# An antibody Fv against a helix-turn-helix protein

The target is a DNA-binding helix-turn-helix protein from the Terrabacteria group, possibly one domain of it.

Target sequence: MKTLKEVREAKGVKQLAVANYLGISRQTYAAYEQNQDQMSIEQARAVCKFLGCKVADIFLPQEVC

Starting Fv: VH: QVQLVQSGAEVKKPGSSVKVSCKASGGSLSFSHLSWVRQAPGQGLEWMGWINPVLGKTNYAQKFQGRVIITADESSNTAYMELNSLKSEDTAVYYCAKSFYEDESDSDDDDETLKVIWGQGTMVTVSS VL: DIVLTQTPLSLPVSLGDQASISCRSSQSLLNSDGDTMLHWYLQKPGQSPKLLIYKVSNRASGVPDRFSGSGSGTDFTLKISRVEAEDLGVYFCSQADPDSRGTFGAGTKLELK

Structure prediction before any mutation:
């Protein structure tokens, strides 16, 4: 299980690049890296597409809906 | 160096529609939101709407709701603005504009600056 | 709907003058990140607008330091300390936020007396 931060850093991608891609501030994206549960499903899919990784590799299933 | 190149001038009759294209070159359309803004001759700037090309989400000014459709085609790196039921008061120059933040240097300094890139504008004339 | 009211609509100046342009917003422009999303553009005849100032007071790249922005709440000001010929044109204030509809002020024409 990899964190979003780990995958982004391994690919050499800056937070600002992801933030611009998603259309959000860098501060908002940085907060998402600290708490991945705050991202929408649409944002999670988009960021994984941008980074070239699978959603399942970064995001754990929630045990409680 | 991202540039936005728009389609050419058009002359339209009242009641018809126009579709203006905005192609990104030297970079990707997918970075941040893309807005459409118009300017009637001798008048100020009027915001029409924006699209988030990545998520496909749009937001239209209330004045244009129901008449404007903004789309993006990632494969052709092109955004479109379609305005329906044209009237003479729709005669204007139509601009696309794209904003994003850049780091100003490759140094340890992480200062960010806002960049806004505008297309050259597309004149749409509506006359009978 | 957010309304931006610019004053004056026309500002005749001599080169070297200080110029001051006001923009008032119908409501607060503070966003959830704590930023105030008020921007200034200059449009010269026959050209697309160019960004001058973003988030109230930050100069865009390549913009000379004779341009300054200030303000808080709903009242904002653009100042030019010494007007040069290249500064002539129409100035627009603008508000834009991803969660809201954008708007522009009506513009202020900076022109020679």
């Amino acid at each position: 299980m990899k964190t979003l931060k780990e995958v982004r850093e391994a690919k050499g991608v800056k937070q600002l690049a992801v933030a611009n891609y998603l259309g959000i501030s860098r501060q908002t994206y940085a907060a998402y890296e600290q708490n991945q549960d705050q991202m929408s499903i649409e944002q999670a899919r988009a960021v994984c597409k941008f980074l070239g990784c699978k959603v399942a590799d970064i995001f754990l299933p929630q045990e409680v809906c | 160096q991202v540039q936005l190149v728009q389609s050419g001038a058009e002359v339209k009759k009242p009641g018809s529609s126009v579709k203006v294209s905005c192609k990104a070159s030297g970079g990707s359309l997918s970075f941040s939101h893309l807005s459409w803004v118009r300017q009637a001759p001798g008048q100020g700037l009027e915001w029409m709407g924006w699209i988030n090309p990545v998520l496909g989400k749009t937001n239209y000014a209330q004045k244009f709701q129901g008449r404007v459709i903004i789309t993006a085609d990632e494969s052709s790196n092109t955004a479109y603005m379609e305005l329906n039921s044209l009237k003479s008061e729709d005669t204007a120059v139509y601009y696309c504009a794209k904003s994003f933040y850049e780091d100003e240097s490759d140094s340890d300094d992480d200062d960010e600056t806002l960049k806004v890139i505008w297309g050259q504008g597309t004149m749409v004339t509506v006359s009978s | 709907d957010i309304v931006l009211t610019q004053t004056p609509l026309s500002l005749p100046v001599s080169l070297g003058d200080q110029a001051s342009i006001s923009c008032r917003s119908s409501q607060s422009l503070l966003n959830s990140d704590g930023d105030t999303m008020l921007h200034w553009y200059l449009q010269k005849p026959g050209q697309s607008p160019k960004l001058l100032i973003y988030k109230v007071s930050n100069r865009a790249s390549g913009v000379p330091d004779r341009f300054s922005g200030s303000g808080s709440g709903t009242d904002f000001t653009l100042k030019i300390s010494r007007v040069e010929a290249e500064d002539l044109g129409v100035y627009f204030c603008s508000q834009a936020d991803p969660d809201s509809r954008g708007t522009f002020g009506a513009g202020t024409k900076l022109e020679l007396k």

The site covers target Lys14 to Thr28, where a short loop (Gly23 to Ser25) joins two helices, and a helical face from Glu42 to Lys49. Numbering is sequential along each chain, and binder residues are labelled heavy or light. Every structure and outcome here comes from computation, with no affinity measured.

## Around the target's short loop

Candidate 1 puts tryptophan in place of heavy Tyr101 and tyrosine in place of light Pro98. Modelled binding moves sharply upward from the start. The tryptophan keeps both the contact with target Leu16 and the backbone hydrogen bond to Asn20. Where proline only grazes target Gly23, tyrosine lies across Gly23, Ile24 and Ser25. Broader aromatic coverage plausibly helps, though neither swap is tested alone. This becomes the current lead.

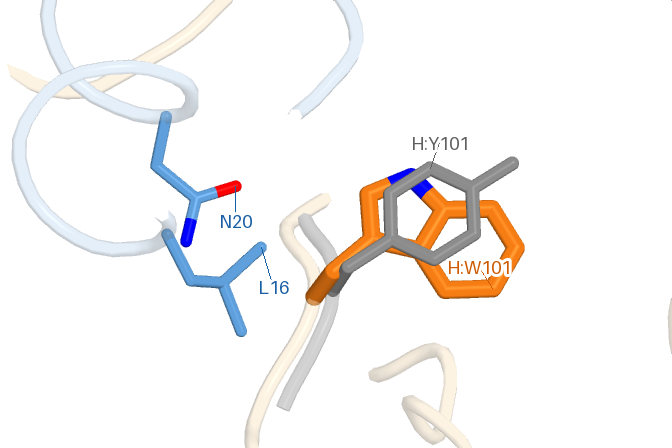
Tryptophan in place of heavy Tyr101 beside target Leu16 and Asn20, with the old side chain gray, the new one orange and target residues blue. Each close-up shows one of several predicted models, with close polar atoms joined by dashes; the text counts only contacts that most of the models share.

Candidate 2 has methionine in place of heavy Phe31, tyrosine in place of heavy Val54 and glutamine in place of heavy Leu55. Its predicted grip loosens. The tyrosine adds target Ala46 and Lys49, but glutamine gives up leucine's packing against Glu42 and Gln43. Methionine gains a backbone hydrogen bond to target Tyr21, while heavy Ser32 and Asn52 lose their hydrogen bonds.

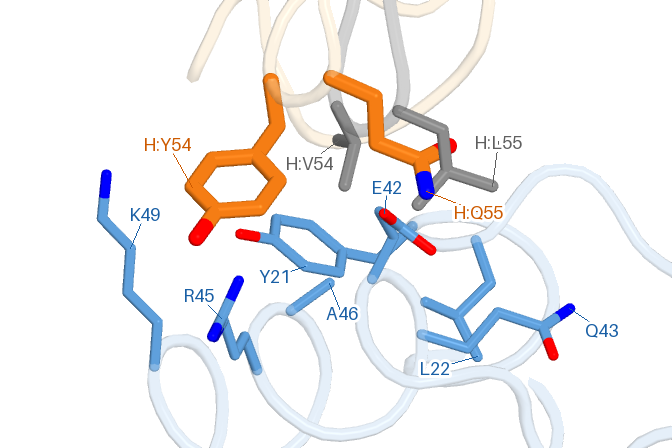
Tyrosine in place of heavy Val54 and glutamine in place of heavy Leu55, near target Tyr21, Glu42, Gln43 and Ala46.

With isoleucine in place of heavy Ser30 and arginine in place of light Tyr98, candidate 3 is expected to bind less tightly than the current lead. Isoleucine finds no lasting contact. Arginine hydrogen-bonds to the backbone of target Ile24 but leaves Gly23, and heavy Trp101 comes off target Leu16. A flexible chain may cover the loop less well than a ring.

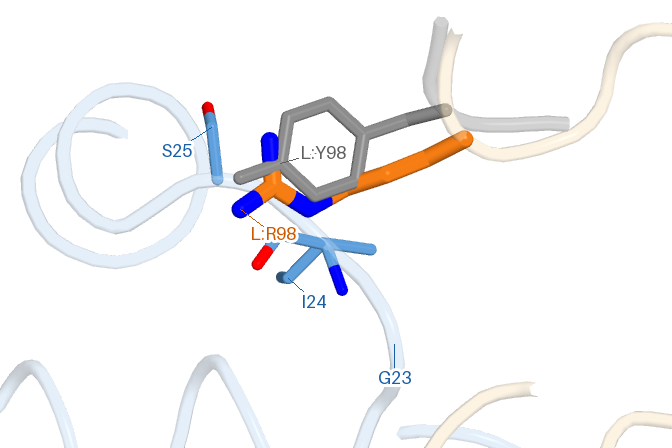
Arginine in place of light Tyr98, beside target Gly23, Ile24 and Ser25.

Candidate 4 carries methionine in place of heavy Val54 and tyrosine in place of light Asp33. Computed binding moves downward. Methionine extends to target Ala46 and Lys49, and tyrosine trades a hydrogen bond to target Ser25 for one to Thr28. New contacts elsewhere, including a salt bridge from heavy Asp106 to target Lys14, apparently fail to offset losses at target Asn20 and Gly23.

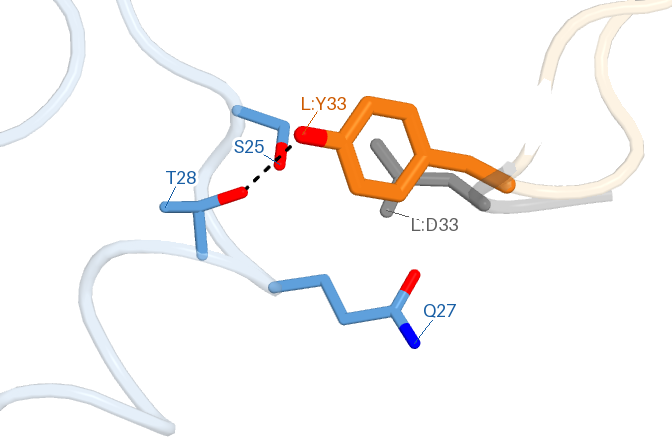
Tyrosine in place of light Asp33, beside target Ser25, Gln27 and Thr28.

Candidate 5 takes aspartate in place of heavy Val54 and lysine in place of light Tyr98. Its modelled grip loosens greatly. The complex cannot be placed reliably, so no new contacts explain the result. Both swaps put charge where neutral side chains rest on the target, which may be costly.

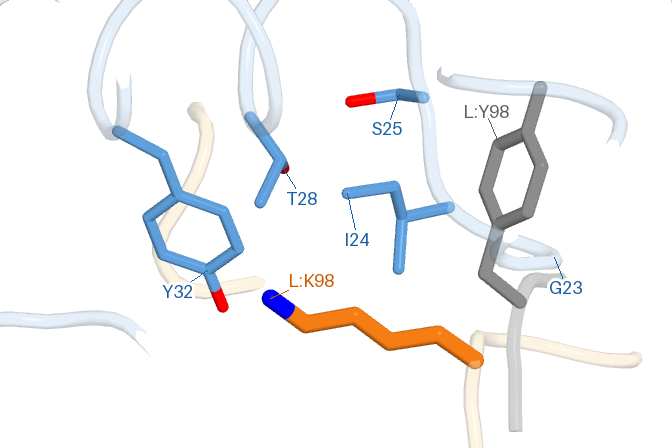
Lysine in place of light Tyr98, with target Gly23, Ile24, Ser25, Thr28 and Tyr32.

With lysine in place of both heavy Ser32 and light Tyr98, candidate 6 is predicted to bind far less tightly. Heavy Lys32 keeps the backbone bond to target Asn20 and meets Gly23, which heavy His33 leaves. Light Lys98 makes no stable contact, so the ring's coverage of the loop is gone.

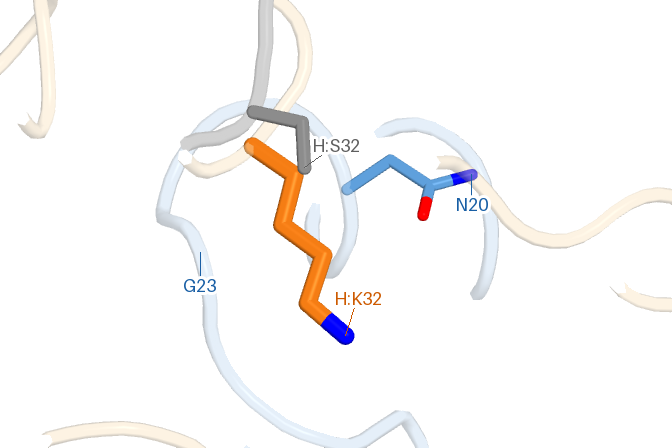
Lysine in place of heavy Ser32, beside target Asn20 and Gly23.

Candidate 7 puts glycine in place of heavy Asn52 and glutamate in place of light Asp33. Per the model, binding falls steeply. Glutamate hydrogen-bonds to target Ser25 and Thr28, but glycine has no side chain to replace asparagine's bond to the backbone of target Leu22. Nearby heavy residues gain some packing, while heavy Ser32 loses its backbone bond and heavy Leu55 leaves target Gln43.

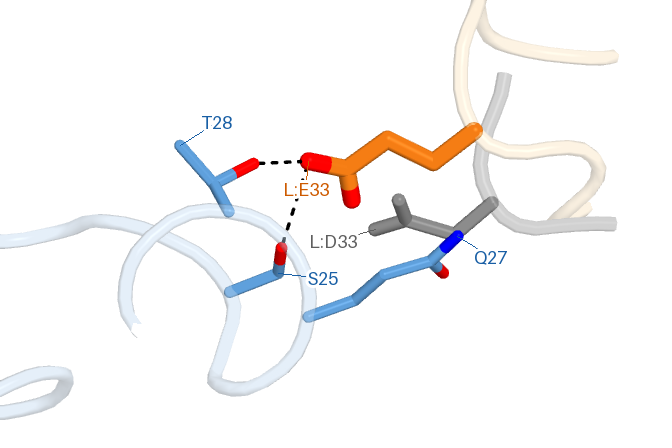
Glutamate in place of light Asp33, beside target Ser25, Gln27 and Thr28.

Candidate 8 has leucine in place of heavy Phe100 and asparagine in place of light Tyr98. Its predicted hold weakens. Leucine sits more closely against target Asn20, but asparagine covers only Ile24 of the target loop, probably being too small to span it.

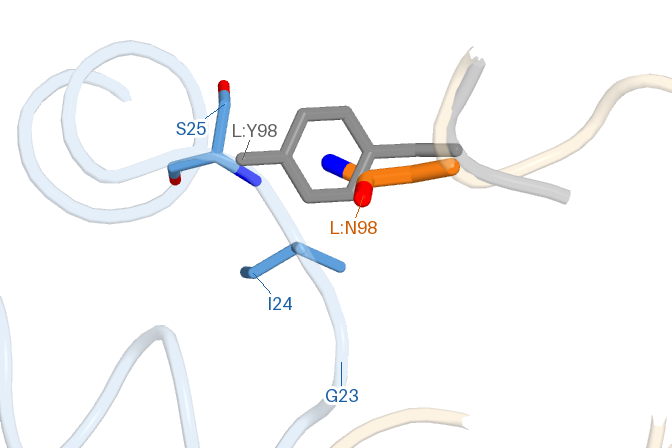
Asparagine in place of light Tyr98, beside target Gly23, Ile24 and Ser25.

## Around target Tyr21 and Leu22

With valine in place of heavy Asn52 and alanine in place of heavy Val54, candidate 9 is expected to bind more tightly. Valine exchanges the hydrogen bond to target Leu22 for packing against Gly23, which light Tyr98 releases. Alanine still reaches target Tyr21, and heavy Phe31 and Ser32 settle against target Ala17 and Asn20, respectively. Compact nonpolar side chains may let the heavy loops seat better. Both swaps enter the current lead.

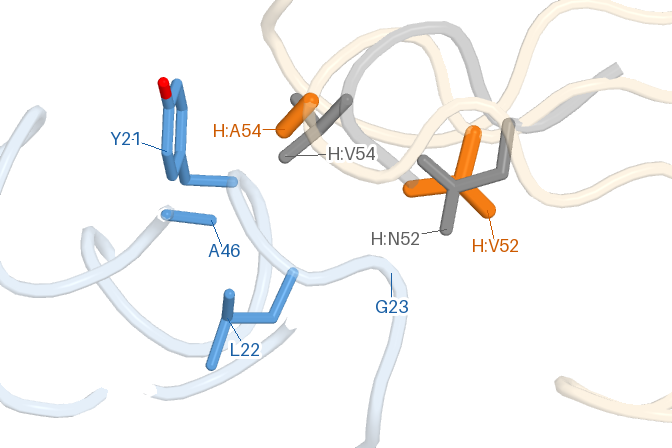
Valine in place of heavy Asn52 and alanine in place of heavy Val54, near target Tyr21, Leu22 and Gly23.

Candidate 10 puts aspartate in place of heavy Phe31, lysine in place of heavy His33 and glutamate in place of heavy Asp108. Modelled binding moves upward. Aspartate replaces the ring's packing with a backbone hydrogen bond to target Tyr21, and position 108, previously unengaged, gains a backbone bond to target Arg26. Yet lysine leaves target Gly23 and only brushes Asn20, and heavy Ser32 loses its hydrogen bond, so the contacts do not clearly explain the gain. All three swaps join the current lead.

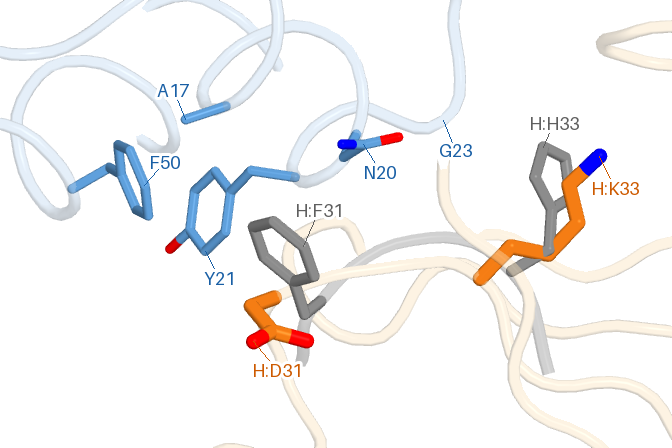
Aspartate in place of heavy Phe31 and lysine in place of heavy His33, near target Ala17, Asn20, Tyr21 and Gly23.

Candidate 11 takes tyrosine in place of both heavy Ala54 and heavy Glu108. Its computed grip loosens. Heavy Tyr54 reaches beyond target Tyr21 to Ala46 and Phe50, hydrogen-bonding to the latter's backbone. However, heavy Tyr108 drops the bond to target Arg26, and packing is lost at target Asn20 and Glu42. Bulk at heavy position 54 may displace its neighbours.

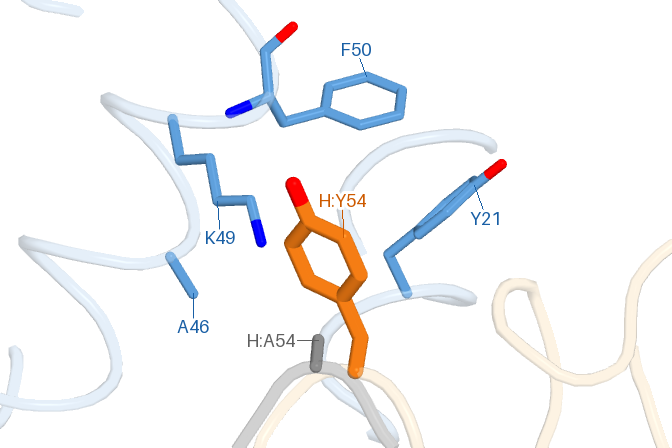
Tyrosine in place of heavy Ala54, near target Tyr21, Ala46, Lys49 and Phe50.

With lysine in place of heavy Leu55, serine in place of heavy Asp106 and glutamine in place of light Tyr98, candidate 12 is predicted to bind less tightly. Lysine bonds to the backbone of target Leu22 but leaves Glu42. Glutamine bonds to target Ser25 and Thr28 but no longer packs against Ser25. Serine, like aspartate, just skims target Lys14. The new hydrogen bonds may not repay the cost of stripping water from polar groups.

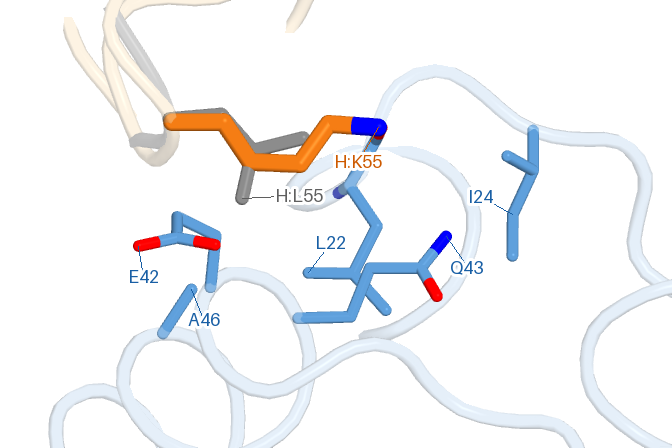
Lysine in place of heavy Leu55, near target Leu22, Glu42 and Gln43.

Candidate 13 carries phenylalanine in place of heavy Val52 and alanine in place of heavy Leu55. Predicted binding moves far downward. Phenylalanine keeps target Gly23 but loses Leu22. Alanine loses target Leu22, Glu42 and Gln43, and only grazes Ala46. Uncovering the hydrophobic Leu22 from both positions is a likely cause.

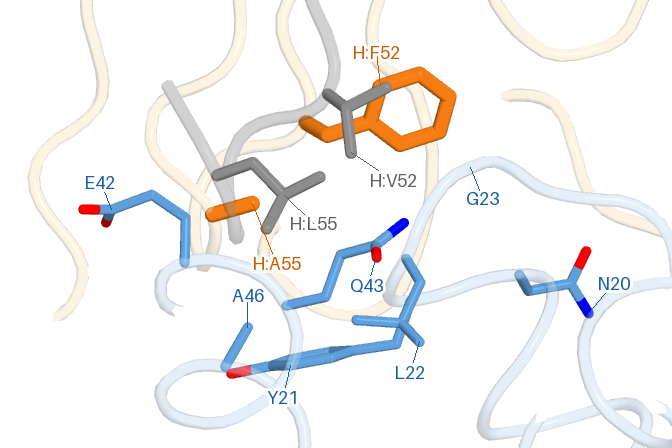
Phenylalanine in place of heavy Val52 and alanine in place of heavy Leu55, near target Leu22, Gly23, Glu42 and Gln43.

Candidate 14 has arginine in place of heavy Ser32, phenylalanine in place of heavy Leu55 and lysine in place of light Tyr98. Its modelled hold weakens greatly. The replaced residues cover target Asn20, the Leu22 patch and the short loop, respectively. No dependable bound arrangement emerges, so the cause remains unresolved.

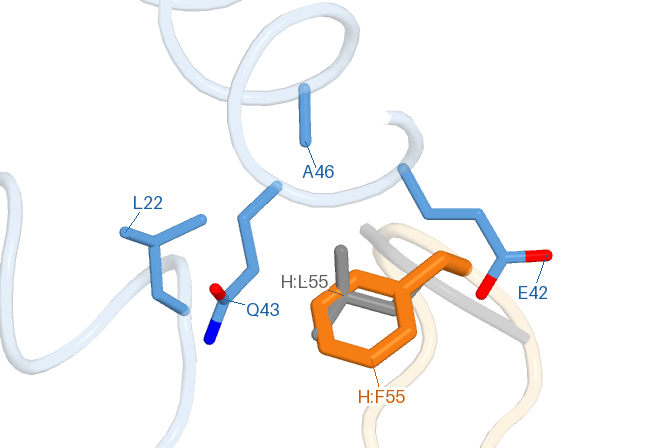
Phenylalanine in place of heavy Leu55, with target Leu22, Glu42, Gln43 and Ala46.

## CDR-H3 beside target Lys14 and Arg26

With proline in place of heavy Asp103 and tyrosine in place of heavy Asp109, candidate 15 is expected to bind about as tightly as the current lead. Proline stays against target Leu16 but loses the salt bridge to Lys14. Either side chain at heavy position 109 scarcely meets target Arg26. Neither swap is kept.

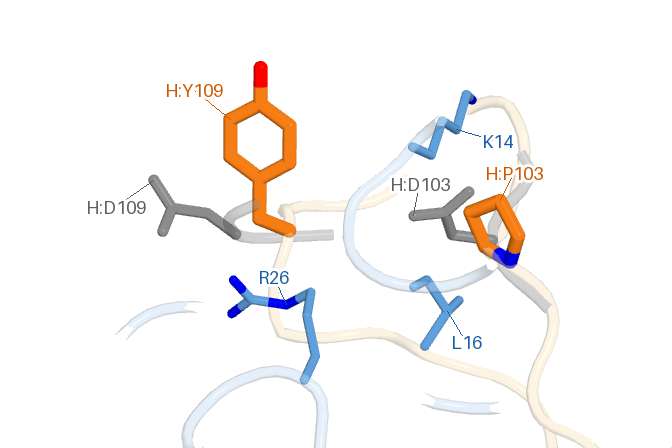
Proline in place of heavy Asp103 and tyrosine in place of heavy Asp109, near target Lys14, Leu16 and Arg26.

Candidate 16 pairs proline in place of heavy Asp103 with aspartate in place of heavy Ser107. Computed binding moves neither clearly up nor down. Proline only brushes target Lys14 and Leu16, and position 107 stays unengaged. The salt bridge again seems dispensable, perhaps because water competes for its charges. The current lead stands.

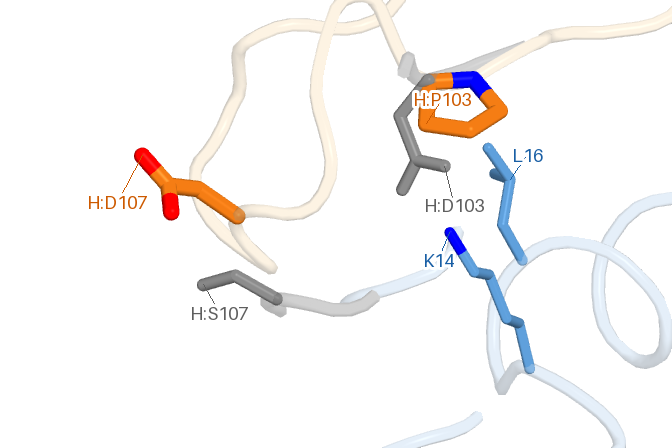
Proline in place of heavy Asp103 and aspartate in place of heavy Ser107, with target Lys14 and Leu16.

## The whole interface

The best design overall is candidate 10, predicted to bind far better than the start. It carries heavy Asp31, Lys33, Val52, Ala54, Trp101 and Glu108, plus light Tyr98.

Final Fv: VH: QVQLVQSGAEVKKPGSSVKVSCKASGGSLSDSKLSWVRQAPGQGLEWMGWIVPALGKTNYAQKFQGRVIITADESSNTAYMELNSLKSEDTAVYYCAKSFWEDESDSEDDDETLKVIWGQGTMVTVSS VL: DIVLTQTPLSLPVSLGDQASISCRSSQSLLNSDGDTMLHWYLQKPGQSPKLLIYKVSNRASGVPDRFSGSGSGTDFTLKISRVEAEDLGVYFCSQADYDSRGTFGAGTKLELK

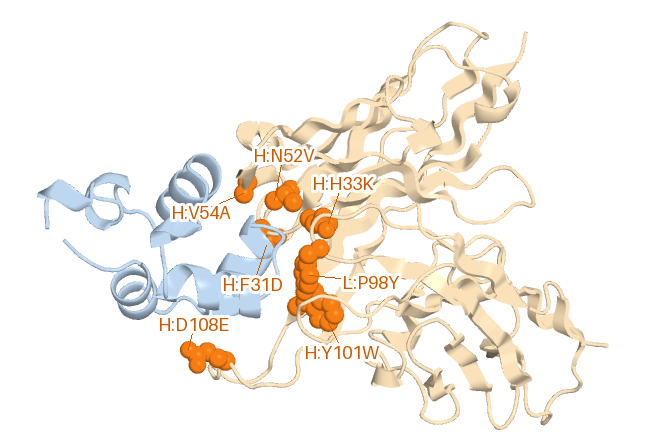
The final complex, with the target pale blue, the binder pale orange and side chains that differ from the start as orange spheres.

Because the swaps come in groups, each preference is an inference. The predictions favor aromatic coverage, with light Tyr98 over target Ile24 and Ser25 and heavy Trp101 against target Leu16. In CDR-H2 they favor fitted aliphatic side chains: heavy Val52 on target Leu22 and Gly23, a small heavy Ala54 on target Tyr21, and heavy Leu55 across target Leu22, Glu42 and Gln43.

Acidic residues surround this core. Light Asp33 bonds to target Ser25, and heavy Asp31 and Glu108 make backbone bonds to target Tyr21 and Arg26. The salt bridges from heavy Glu74 and Glu112 to target Lys49 and Arg26 persist but are untested, while heavy Asp103 appears replaceable.

The predictions disfavor charged or amide side chains at light 98, larger residues at light 33 and long basic ones at heavy 32. They also disfavor glycine or phenylalanine at heavy 52, bulk or negative charge at heavy 54, and every tested replacement of heavy Leu55.